# Minibinder mutations against a bacterial CoA-binding domain-containing protein

Target sequence: MSQERVVIIGASDNPERYSHRALLLLRKHGHEVVPVHPKLAEIEGVPVVTDAGLVTGPVDTVTMYVGAAISSGLQEKIIAMKPKRVIFNPGAENAILEDALQKAGIACEEACTLVLLNTGQF

Starting binder sequence: QEKLREILRRIYKFAKQFFRDNPGGFKKDKKEGRRPFRELLREAEEIIRNEDRETAEFLEEQFRMMFEAAQQNSGFEDEDEEKAWRKALKAKQ

The predicted pose of the binder on its target:
């Protein structure tokens, strides 16, 4: 299994949120996580990046946990990360952003990250 | 493994279609509002049921997770989170 560096847009410190569960499960699978949230400082001991534009270093996957009203403002920041792929979780789909990312050569996938991890499909 | 991945895509498509067709969620005021939701669930259940029983139970749980995730990701935890995100969108880097 290849270890990835995964950016979580819309990470949360609330255990009932699926982005929080994804952070824990990604780490359990041996992936490095970079949580992004504008207000939080840390989640489960992992430092939070407060803006997507401040993410540095290679990114394998961006997993989206914010809706289109927010993600539409993140296009340039996501393209600048040059991720190998972007996963849009249920409720986070953004067709205009997906089209723009694909035109920039970034693979896009509409899927649930937890389901991919639970099934060995991540 | 390839069969499982295809089933997961079908389950995802049903969840996505549900939110597209019901942007405010399911309403209990009339029978008409519940019909599209029940039909979507029935179609998903027929796909899940095409697998053996142990796999079907696992797939039903994955469907429930996708549905709940969609509800969470379409909103904010509170007004302060919404303000924080909107403020961050105005920042350059």
């Amino acid at each position: 299994m290849s270890q990835e560096r995964v950016v979580i847009i819309g990470a949360s410190d609330n255990p009932e949120r699926y982005s929080h569960r994804a952070l824990l499960l990604l780490r359990k699978h041996g992936h490095e996580v970079v949580p992004v949230h504008p207000k939080l400082a840390e989640i489960e001991g992992v430092p939070v990046v407060t803006d997507a534009g401040l993410v540095t270093g290679p990114v394998d996957t961006v997993t989206m946990y914010v809706g289109a009203a927010i993600s539409s403002g993140l296009q340039e920041k996501i393209i600048a990360m040059k991720p190998k792929r972007v996963i849009f979780n249920p409720g986070a789909e953004n067709a205009i952003l997906e089209d723009a990312l694909q035109k920039a050569g970034i693979a896009c996938e509409e899927a649930c990250t937890l389901v991919l991890l639970n099934t060995g499909q991540f | 493994q390839e069969k499982l991945r295809e089933i997961l895509r079908r389950i995802y498509k049903f969840a996505k279609q549900f939110f597209r067709d019901n942007p405010g969620g399911f309403k209990k005021d009339k029978k008409e509002g519940r019909r599209p939701f029940r039909e979507l669930l029935r179609e998903a259940e027929e796909i899940i049921r095409n697998e053996d029983r142990e796999t079907a139970e696992f797939l039903e749980e994955q469907f429930r997770m996708m549905f709940e995730a969609a509800q969470q990701n379409s909103g904010f935890e509170d007004e302060d989170e919404e303000k924080a995100w909107r403020k961050a969108l105005k920042a350059k880097q």

All structures and binding outcomes here come from computation, not measurement.

## Round 1: p.Tyr12Arg

Versus the starting design, which is the current lead, p.Tyr12Arg is predicted to bind about equally well. On the binder's first helix, Tyr12 lies against target Pro90, Glu110 and Ala111 and hydrogen-bonds to Glu93 and the Phe88 backbone. Arginine instead hydrogen-bonds to target Gln121. New contacts from binder Phe19 to target Pro90 and binder Arg20 to target Glu110 may offset the losses. The lead keeps tyrosine.

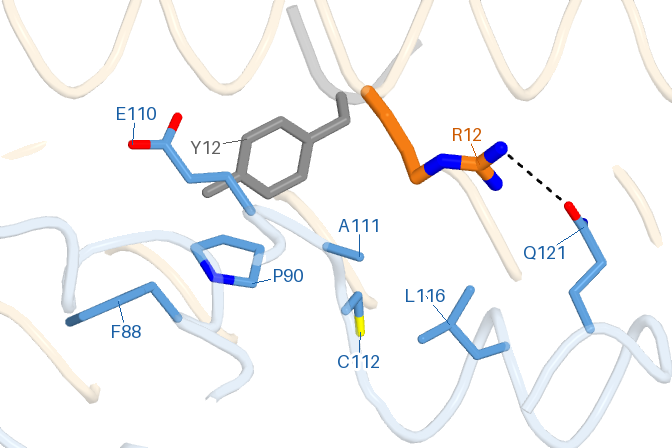
Binder p.Tyr12Arg near target Phe88, Pro90, Glu110 and Gln121, with the old side chain gray, the new one orange and target residues blue. In every panel, a dashed line is a polar contact in that particular model; some don't hold up in repeat predictions, and the text doesn't count them.

## Round 2: p.Gln72Asp

Carrying p.Gln72Asp, the binder is probably no stronger or weaker than the current lead. On helix 3, aspartate retains glutamine's contacts with target Arg17 and Tyr18, trading a hydrogen bond to the target's Glu16 backbone for a salt bridge with Arg17. The charge suits this site, but binder Asn73 loses its backbone bond to target Gly67. The mutation is not adopted here.

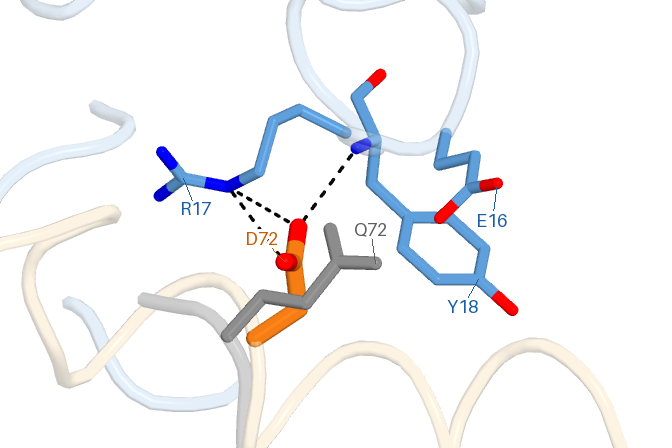
Binder p.Gln72Asp beside target Glu16, Arg17 and Tyr18.

## Round 3: p.Gln72Ala

The modeled complex suggests that p.Gln72Ala leaves binding essentially unchanged from the current lead. Alanine gives up the hydrogen bonds to the target's Glu16 and Tyr18 backbone, yet still touches Tyr18 and bonds to Arg17 through its own backbone. Glutamine's polar tip appears dispensable, though the lead retains it.

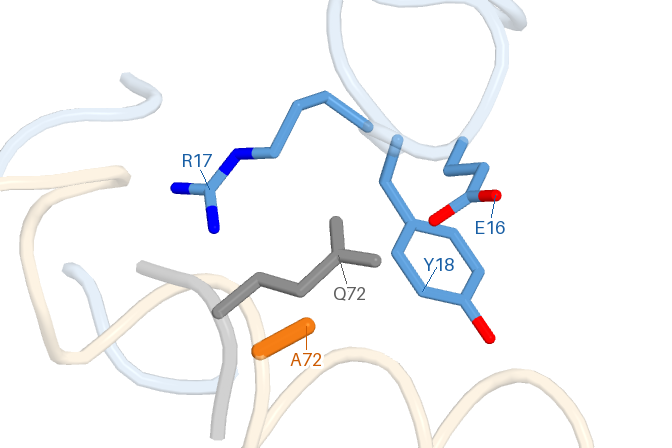
Binder p.Gln72Ala beside target Glu16, Arg17 and Tyr18.

## Round 4: p.Ala84Arg

Against the current lead, p.Ala84Arg is predicted to bind worse. Ala84, on binder helix 4, nestles against target Pro38 and Lys39, whereas arginine contacts only Lys39. A long, positive side chain plausibly fits poorly where a methyl group sits beside a lysine. Alanine stays.

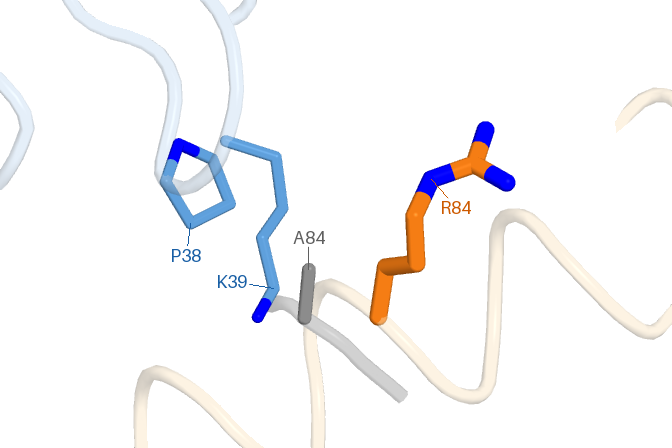
Binder p.Ala84Arg next to target Pro38 and Lys39.

## Round 5: p.Phe58Val and p.Trp85Leu

With p.Phe58Val and p.Trp85Leu, the binder is probably much weaker than the current lead. No reliable complex emerges, so only the old contacts are known. Phe58 on helix 3 covers target Asn118 and Thr119, while Trp85 on helix 4 spans target Gly10, His37, Pro38, Val66 and Ile70. Smaller side chains would likely leave gaps, but either mutation could be responsible. Both are dropped.

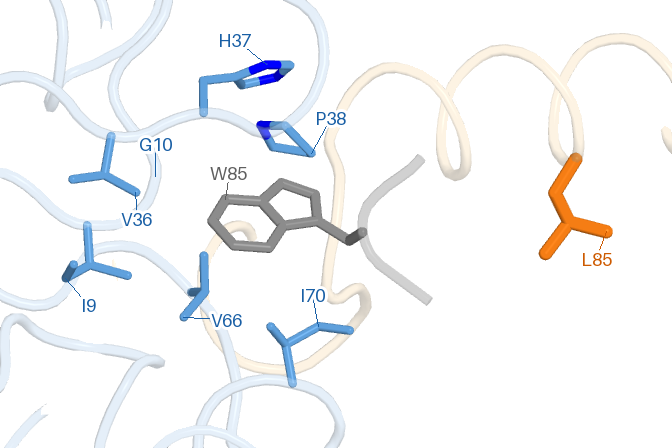
Binder p.Trp85Leu, laid onto the earlier design's pose, among target Gly10, His37, Pro38, Val66 and Ile70.

## Round 6: p.Leu8Ser and p.Glu81Asp

In the model, p.Leu8Ser with p.Glu81Asp makes little difference to binding relative to the current lead. Leu8 on helix 1 rests on target Val115 and Thr119, which serine only grazes. On helix 4, Asp81 preserves the hydrogen bond that glutamate makes to target His37. The leucine's packing seems expendable in this setting, and the lead is unchanged.

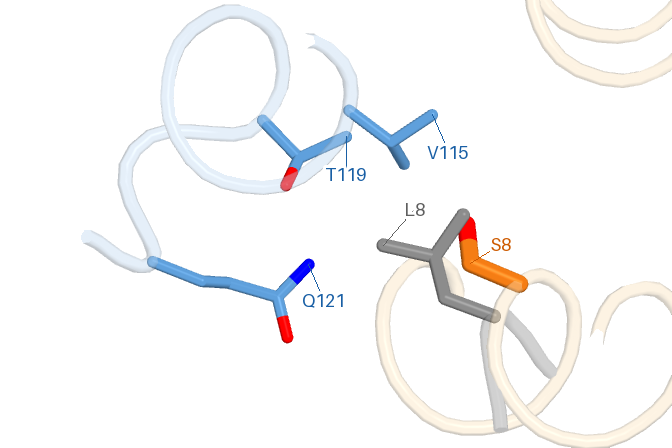
Binder p.Leu8Ser near target Val115, Thr119 and Gln121.

## Round 7: p.Glu77Leu and p.Ala88Glu

Compared with the current lead, p.Glu77Leu with p.Ala88Glu is expected to bind worse. The binder's loop residue Glu77 hydrogen-bonds to target Ser12 and Asn14, which leucine cannot do. On helix 4, replacing the lightly engaged Ala88 with glutamate adds packing on target Pro38 but brings a negative charge near target Asp51. Lost bonds, repulsion or both may outweigh a new salt bridge from binder Lys92 to that aspartate. Neither mutation is kept.

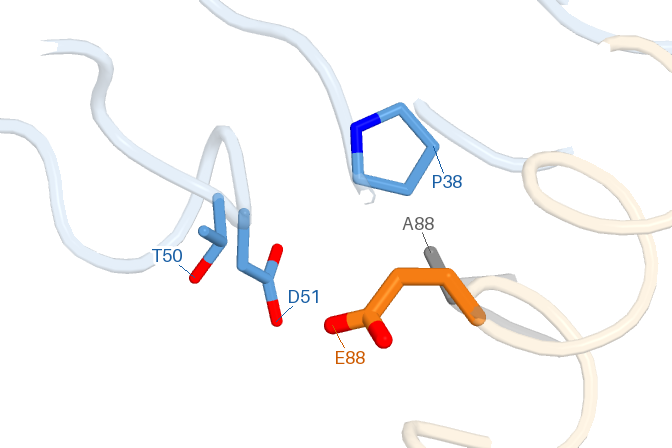
Binder p.Ala88Glu near target Pro38, Thr50 and Asp51.

## Round 8: p.Arg64Lys

Carrying p.Arg64Lys, the binder probably matches the current lead. Arg64 on helix 3 only brushes target Tyr18, and lysine has no lasting target contact. The swap preserves charge and sacrifices little, which may explain the tolerance. Arginine remains.

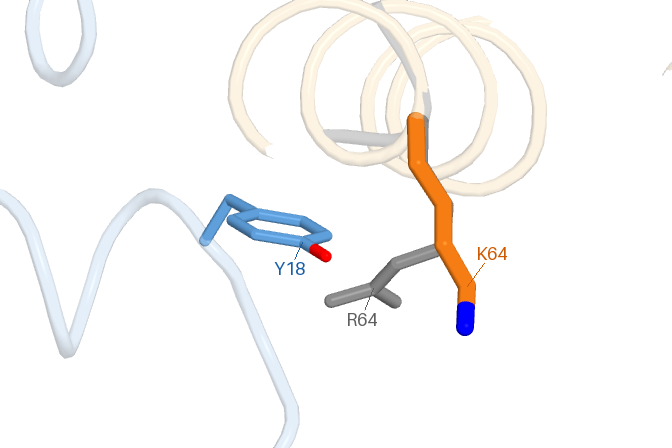
Binder p.Arg64Lys near target Tyr18.

## Round 9: p.Met65Ile and p.Gln72Asp

The modeled complex suggests that p.Met65Ile with p.Gln72Asp tightens binding over the current lead. On helix 3, Ile65 keeps methionine's contacts with target Tyr18 and Leu114 and adds Val115, so a branched, less flexible side chain may suit this hydrophobic patch. Asp72 again forms a salt bridge with target Arg17. Since it makes no clear difference alone in round 2, the gain likely comes from isoleucine or from the combination. Both mutations enter the lead.

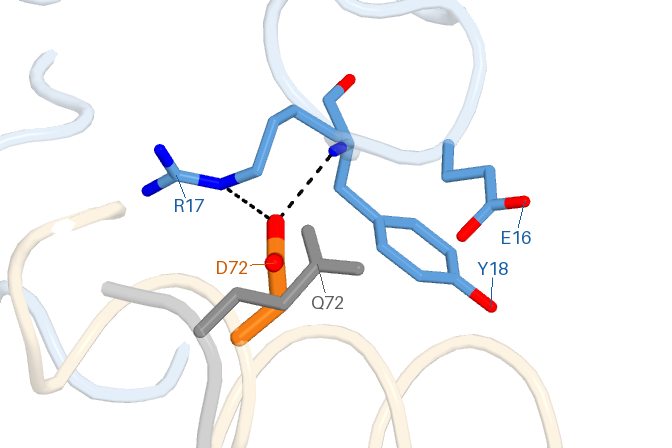
Binder p.Gln72Asp with target Glu16, Arg17 and Tyr18.

## Round 10: p.Lys92Arg

Versus the current lead, p.Lys92Arg is predicted to bind about as well. Lys92, in the binder's C-terminal tail, leans on target Lys77, while arginine finds no stable partner. That contact between two positive residues probably contributes little. The lead keeps lysine.

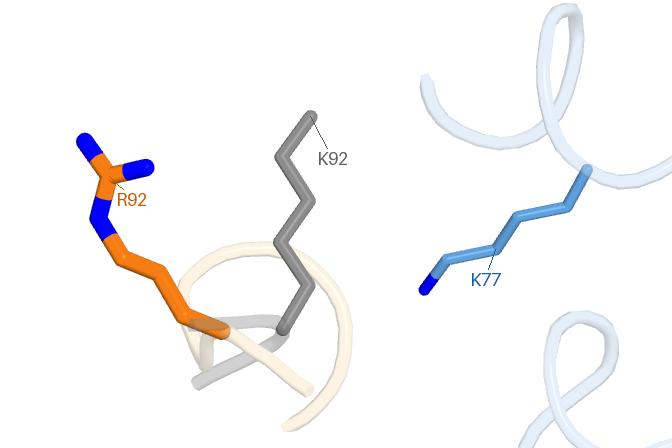
Binder p.Lys92Arg near target Lys77.

## Round 11: p.Ala69Val

With p.Ala69Val, the binder is probably far stronger than the current lead. In that design, Ala69 on helix 3 packs only against target Tyr18, whereas valine also reaches target Tyr65 and Pro90. Its two extra methyl groups appear to fill a small hydrophobic hollow between these rings. Binder Tyr12 also gains packing on target Asn89 and Glu93, although the salt bridge from binder Asp72 to target Arg17 disappears. Val69 joins Ile65 and Asp72 in the lead.

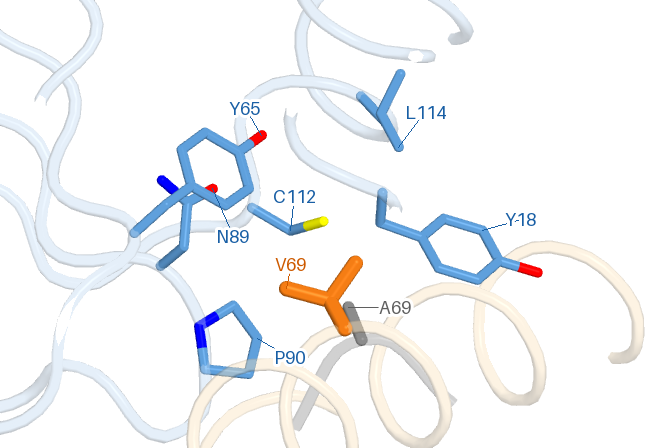
Binder p.Ala69Val among target Tyr18, Tyr65, Pro90 and Leu114.

## Round 12: p.Tyr12Asp and p.Arg86Glu

Modeling suggests that p.Tyr12Asp with p.Arg86Glu greatly loosens binding relative to the current lead. Tyrosine's network with target Phe88, Asn89, Pro90, Glu93, Glu110 and Ala111 shrinks to a glancing contact between aspartate and Glu110. On helix 4, Arg86 skims target Ala69 and Ile70, and glutamate holds no contact. Since arginine is tolerated at binder position 12, a short acid facing an acidic patch may matter more than the missing ring. The mutations are not tested separately, and both are dropped.

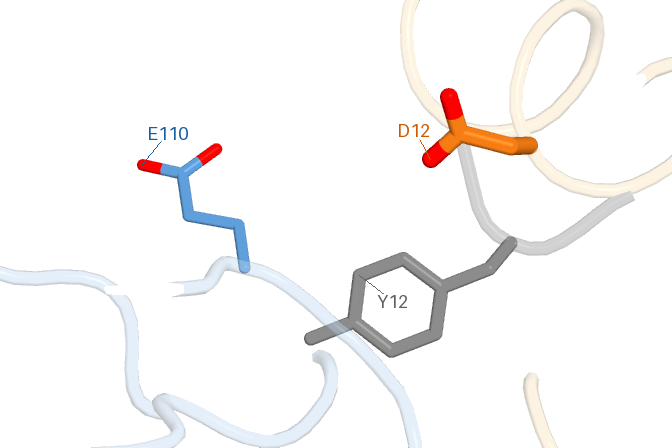
Binder p.Tyr12Asp near target Glu110, with the old binder laid onto the new pose.

## Round 13: p.Glu68Pro and p.Phe76His

Against the current lead, p.Glu68Pro with p.Phe76His is predicted to bind far worse. The variant has no dependable modeled placement. In the lead, Glu68 on helix 3 packs against and hydrogen-bonds to target Tyr18, and loop residue Phe76 rests on target Ile70. Proline could distort the helix, and histidine is a more polar partner for isoleucine, but their effects cannot be separated. Neither is retained.

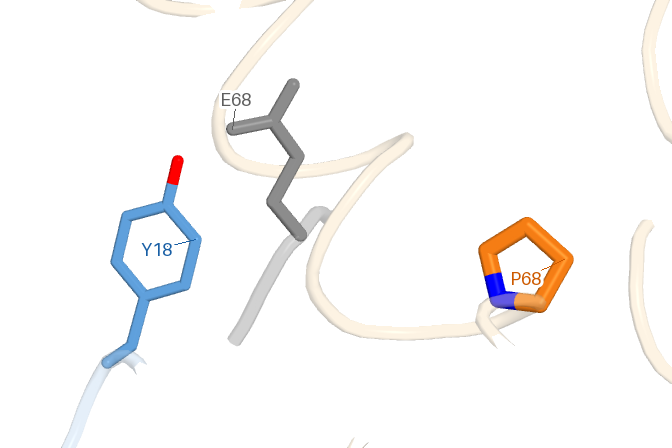
Binder p.Glu68Pro beside target Tyr18, with the variant laid onto the earlier design's pose.

## Round 14: p.Leu8Val and p.Asn73Gln

Carrying p.Leu8Val and p.Asn73Gln, the binder is probably weaker than the current lead. Val8 still meets target Val115 but no longer Thr119. On helix 3, Gln73 keeps asparagine's packing on target Tyr65 and Gly91 but loses the hydrogen bond to the target's Pro90 backbone. Serine's tolerance at position 8 in round 6 casts suspicion on the longer amide, without isolating it. The lead stands.

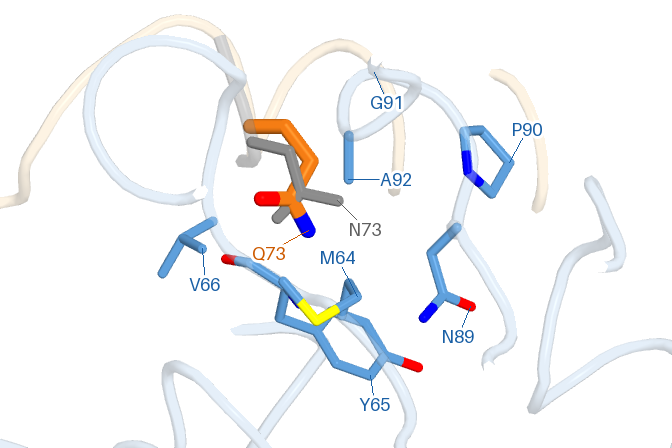
Binder p.Asn73Gln near target Tyr65, Pro90 and Gly91.

## Round 15: p.Leu8Ser and p.Val69Trp

The model suggests that p.Leu8Ser with p.Val69Trp sharply weakens binding versus the current lead. The complex is too uncertain to assign new contacts. Serine would forfeit packing on target Val115 and Thr119, a loss tolerated earlier. Tryptophan is the likelier problem, since the space valine fills between target Tyr18, Tyr65 and Pro90 may be too small for an indole. Both mutations are discarded.

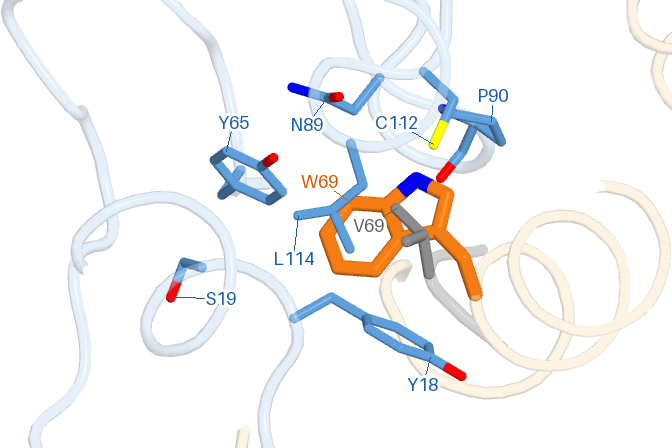
Binder p.Val69Trp among target Tyr18, Tyr65, Pro90 and Leu114.

## Round 16: p.Gly75Glu

Relative to the current lead, p.Gly75Glu is expected to bind worse. Gly75, in the loop after helix 3, scarcely meets target Arg17, while glutamate gains a backbone hydrogen bond to it. The contacts do not explain the decline, though the loop may need glycine's conformational freedom. Glycine stays.

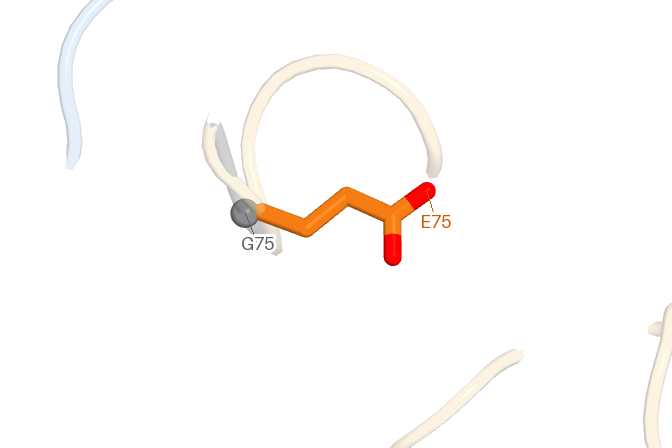
Binder p.Gly75Glu, with no target residue close enough to be drawn.

## Round 17: p.Lys16Arg and p.Ala88Leu

With p.Lys16Arg and p.Ala88Leu, the binder is probably much weaker than the current lead. On helix 1, Arg16 preserves lysine's salt bridge with target Glu110, but its packing moves from target Glu93 to Glu110. Leu88 presses on target Pro38 and Asp51, where alanine has only slight contact with the proline. Binder Tyr12 also loses its bond to the target's Phe88 backbone. Either larger side chain might shift the binder, and neither is kept.

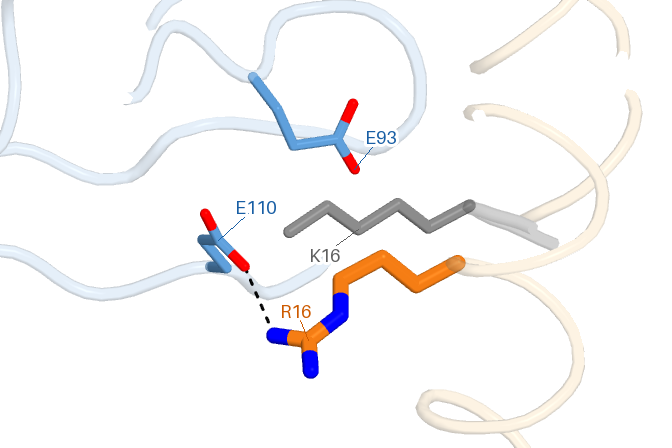
Binder p.Lys16Arg beside target Glu93 and Glu110.

## Round 18: p.Arg64Glu

The modeled complex suggests that p.Arg64Glu loosens binding compared with the current lead. Neither side chain holds a target contact, so direct interactions offer no explanation. Given that lysine is tolerated, the charge reversal may act indirectly, perhaps within helix 3 near binder Glu68. Arginine is retained.

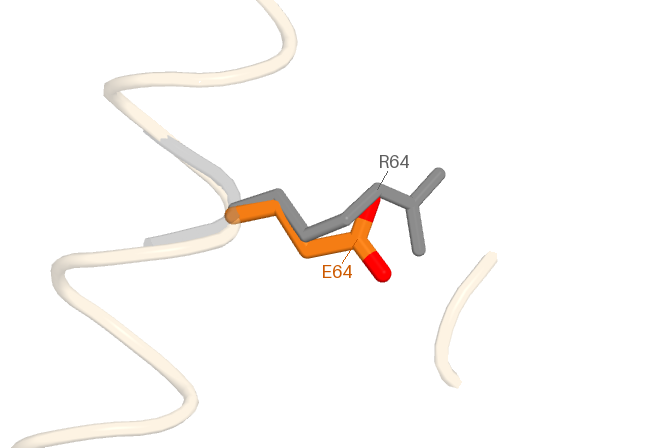
Binder p.Arg64Glu, with no target residue within drawing distance.

## The final design

The best design is the lead from round 11, carrying p.Met65Ile, p.Ala69Val and p.Gln72Asp. It is predicted to bind far better than the starting design, with a confidently modeled interface.

Final binder sequence: QEKLREILRRIYKFAKQFFRDNPGGFKKDKKEGRRPFRELLREAEEIIRNEDRETAEFLEEQFRIMFEVAQDNSGFEDEDEEKAWRKALKAKQ

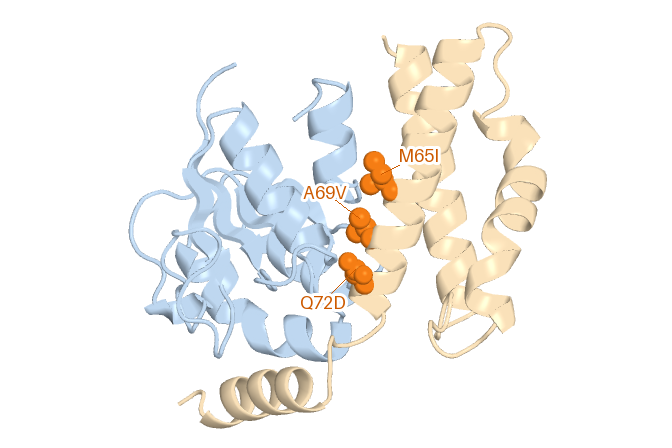
The whole final complex, with the target pale blue, the binder pale orange and side chains that differ from the start as orange spheres.

## What this target wants from a binder

The predictions favor compact, branched hydrophobic side chains on binder helix 3: above all valine at 69, between target Tyr18, Tyr65 and Pro90, and probably isoleucine at 65, against target Leu114 and Val115. Binder position 72 accepts glutamine, aspartate or alanine, so its salt bridge appears optional.

Around this center, the models favor keeping a small Ala84 against target Pro38 and Lys39, a flexible Gly75 and a positive residue at binder position 64. Paired mutations give less certain support for binder Phe58, Phe76 and Trp85 as aromatic packing residues, and for binder Glu68, Asn73 and Glu77 as hydrogen-bond partners. They similarly support binder Tyr12 and Lys16 facing target Glu93 and Glu110, although arginine can replace the tyrosine in the starting design.

The predictions disfavor arginine at binder position 84 and glutamate at 64 or 75. With the same caution about pairs, they also argue against aspartate at 12, proline at 68, tryptophan at 69 and larger side chains at 88.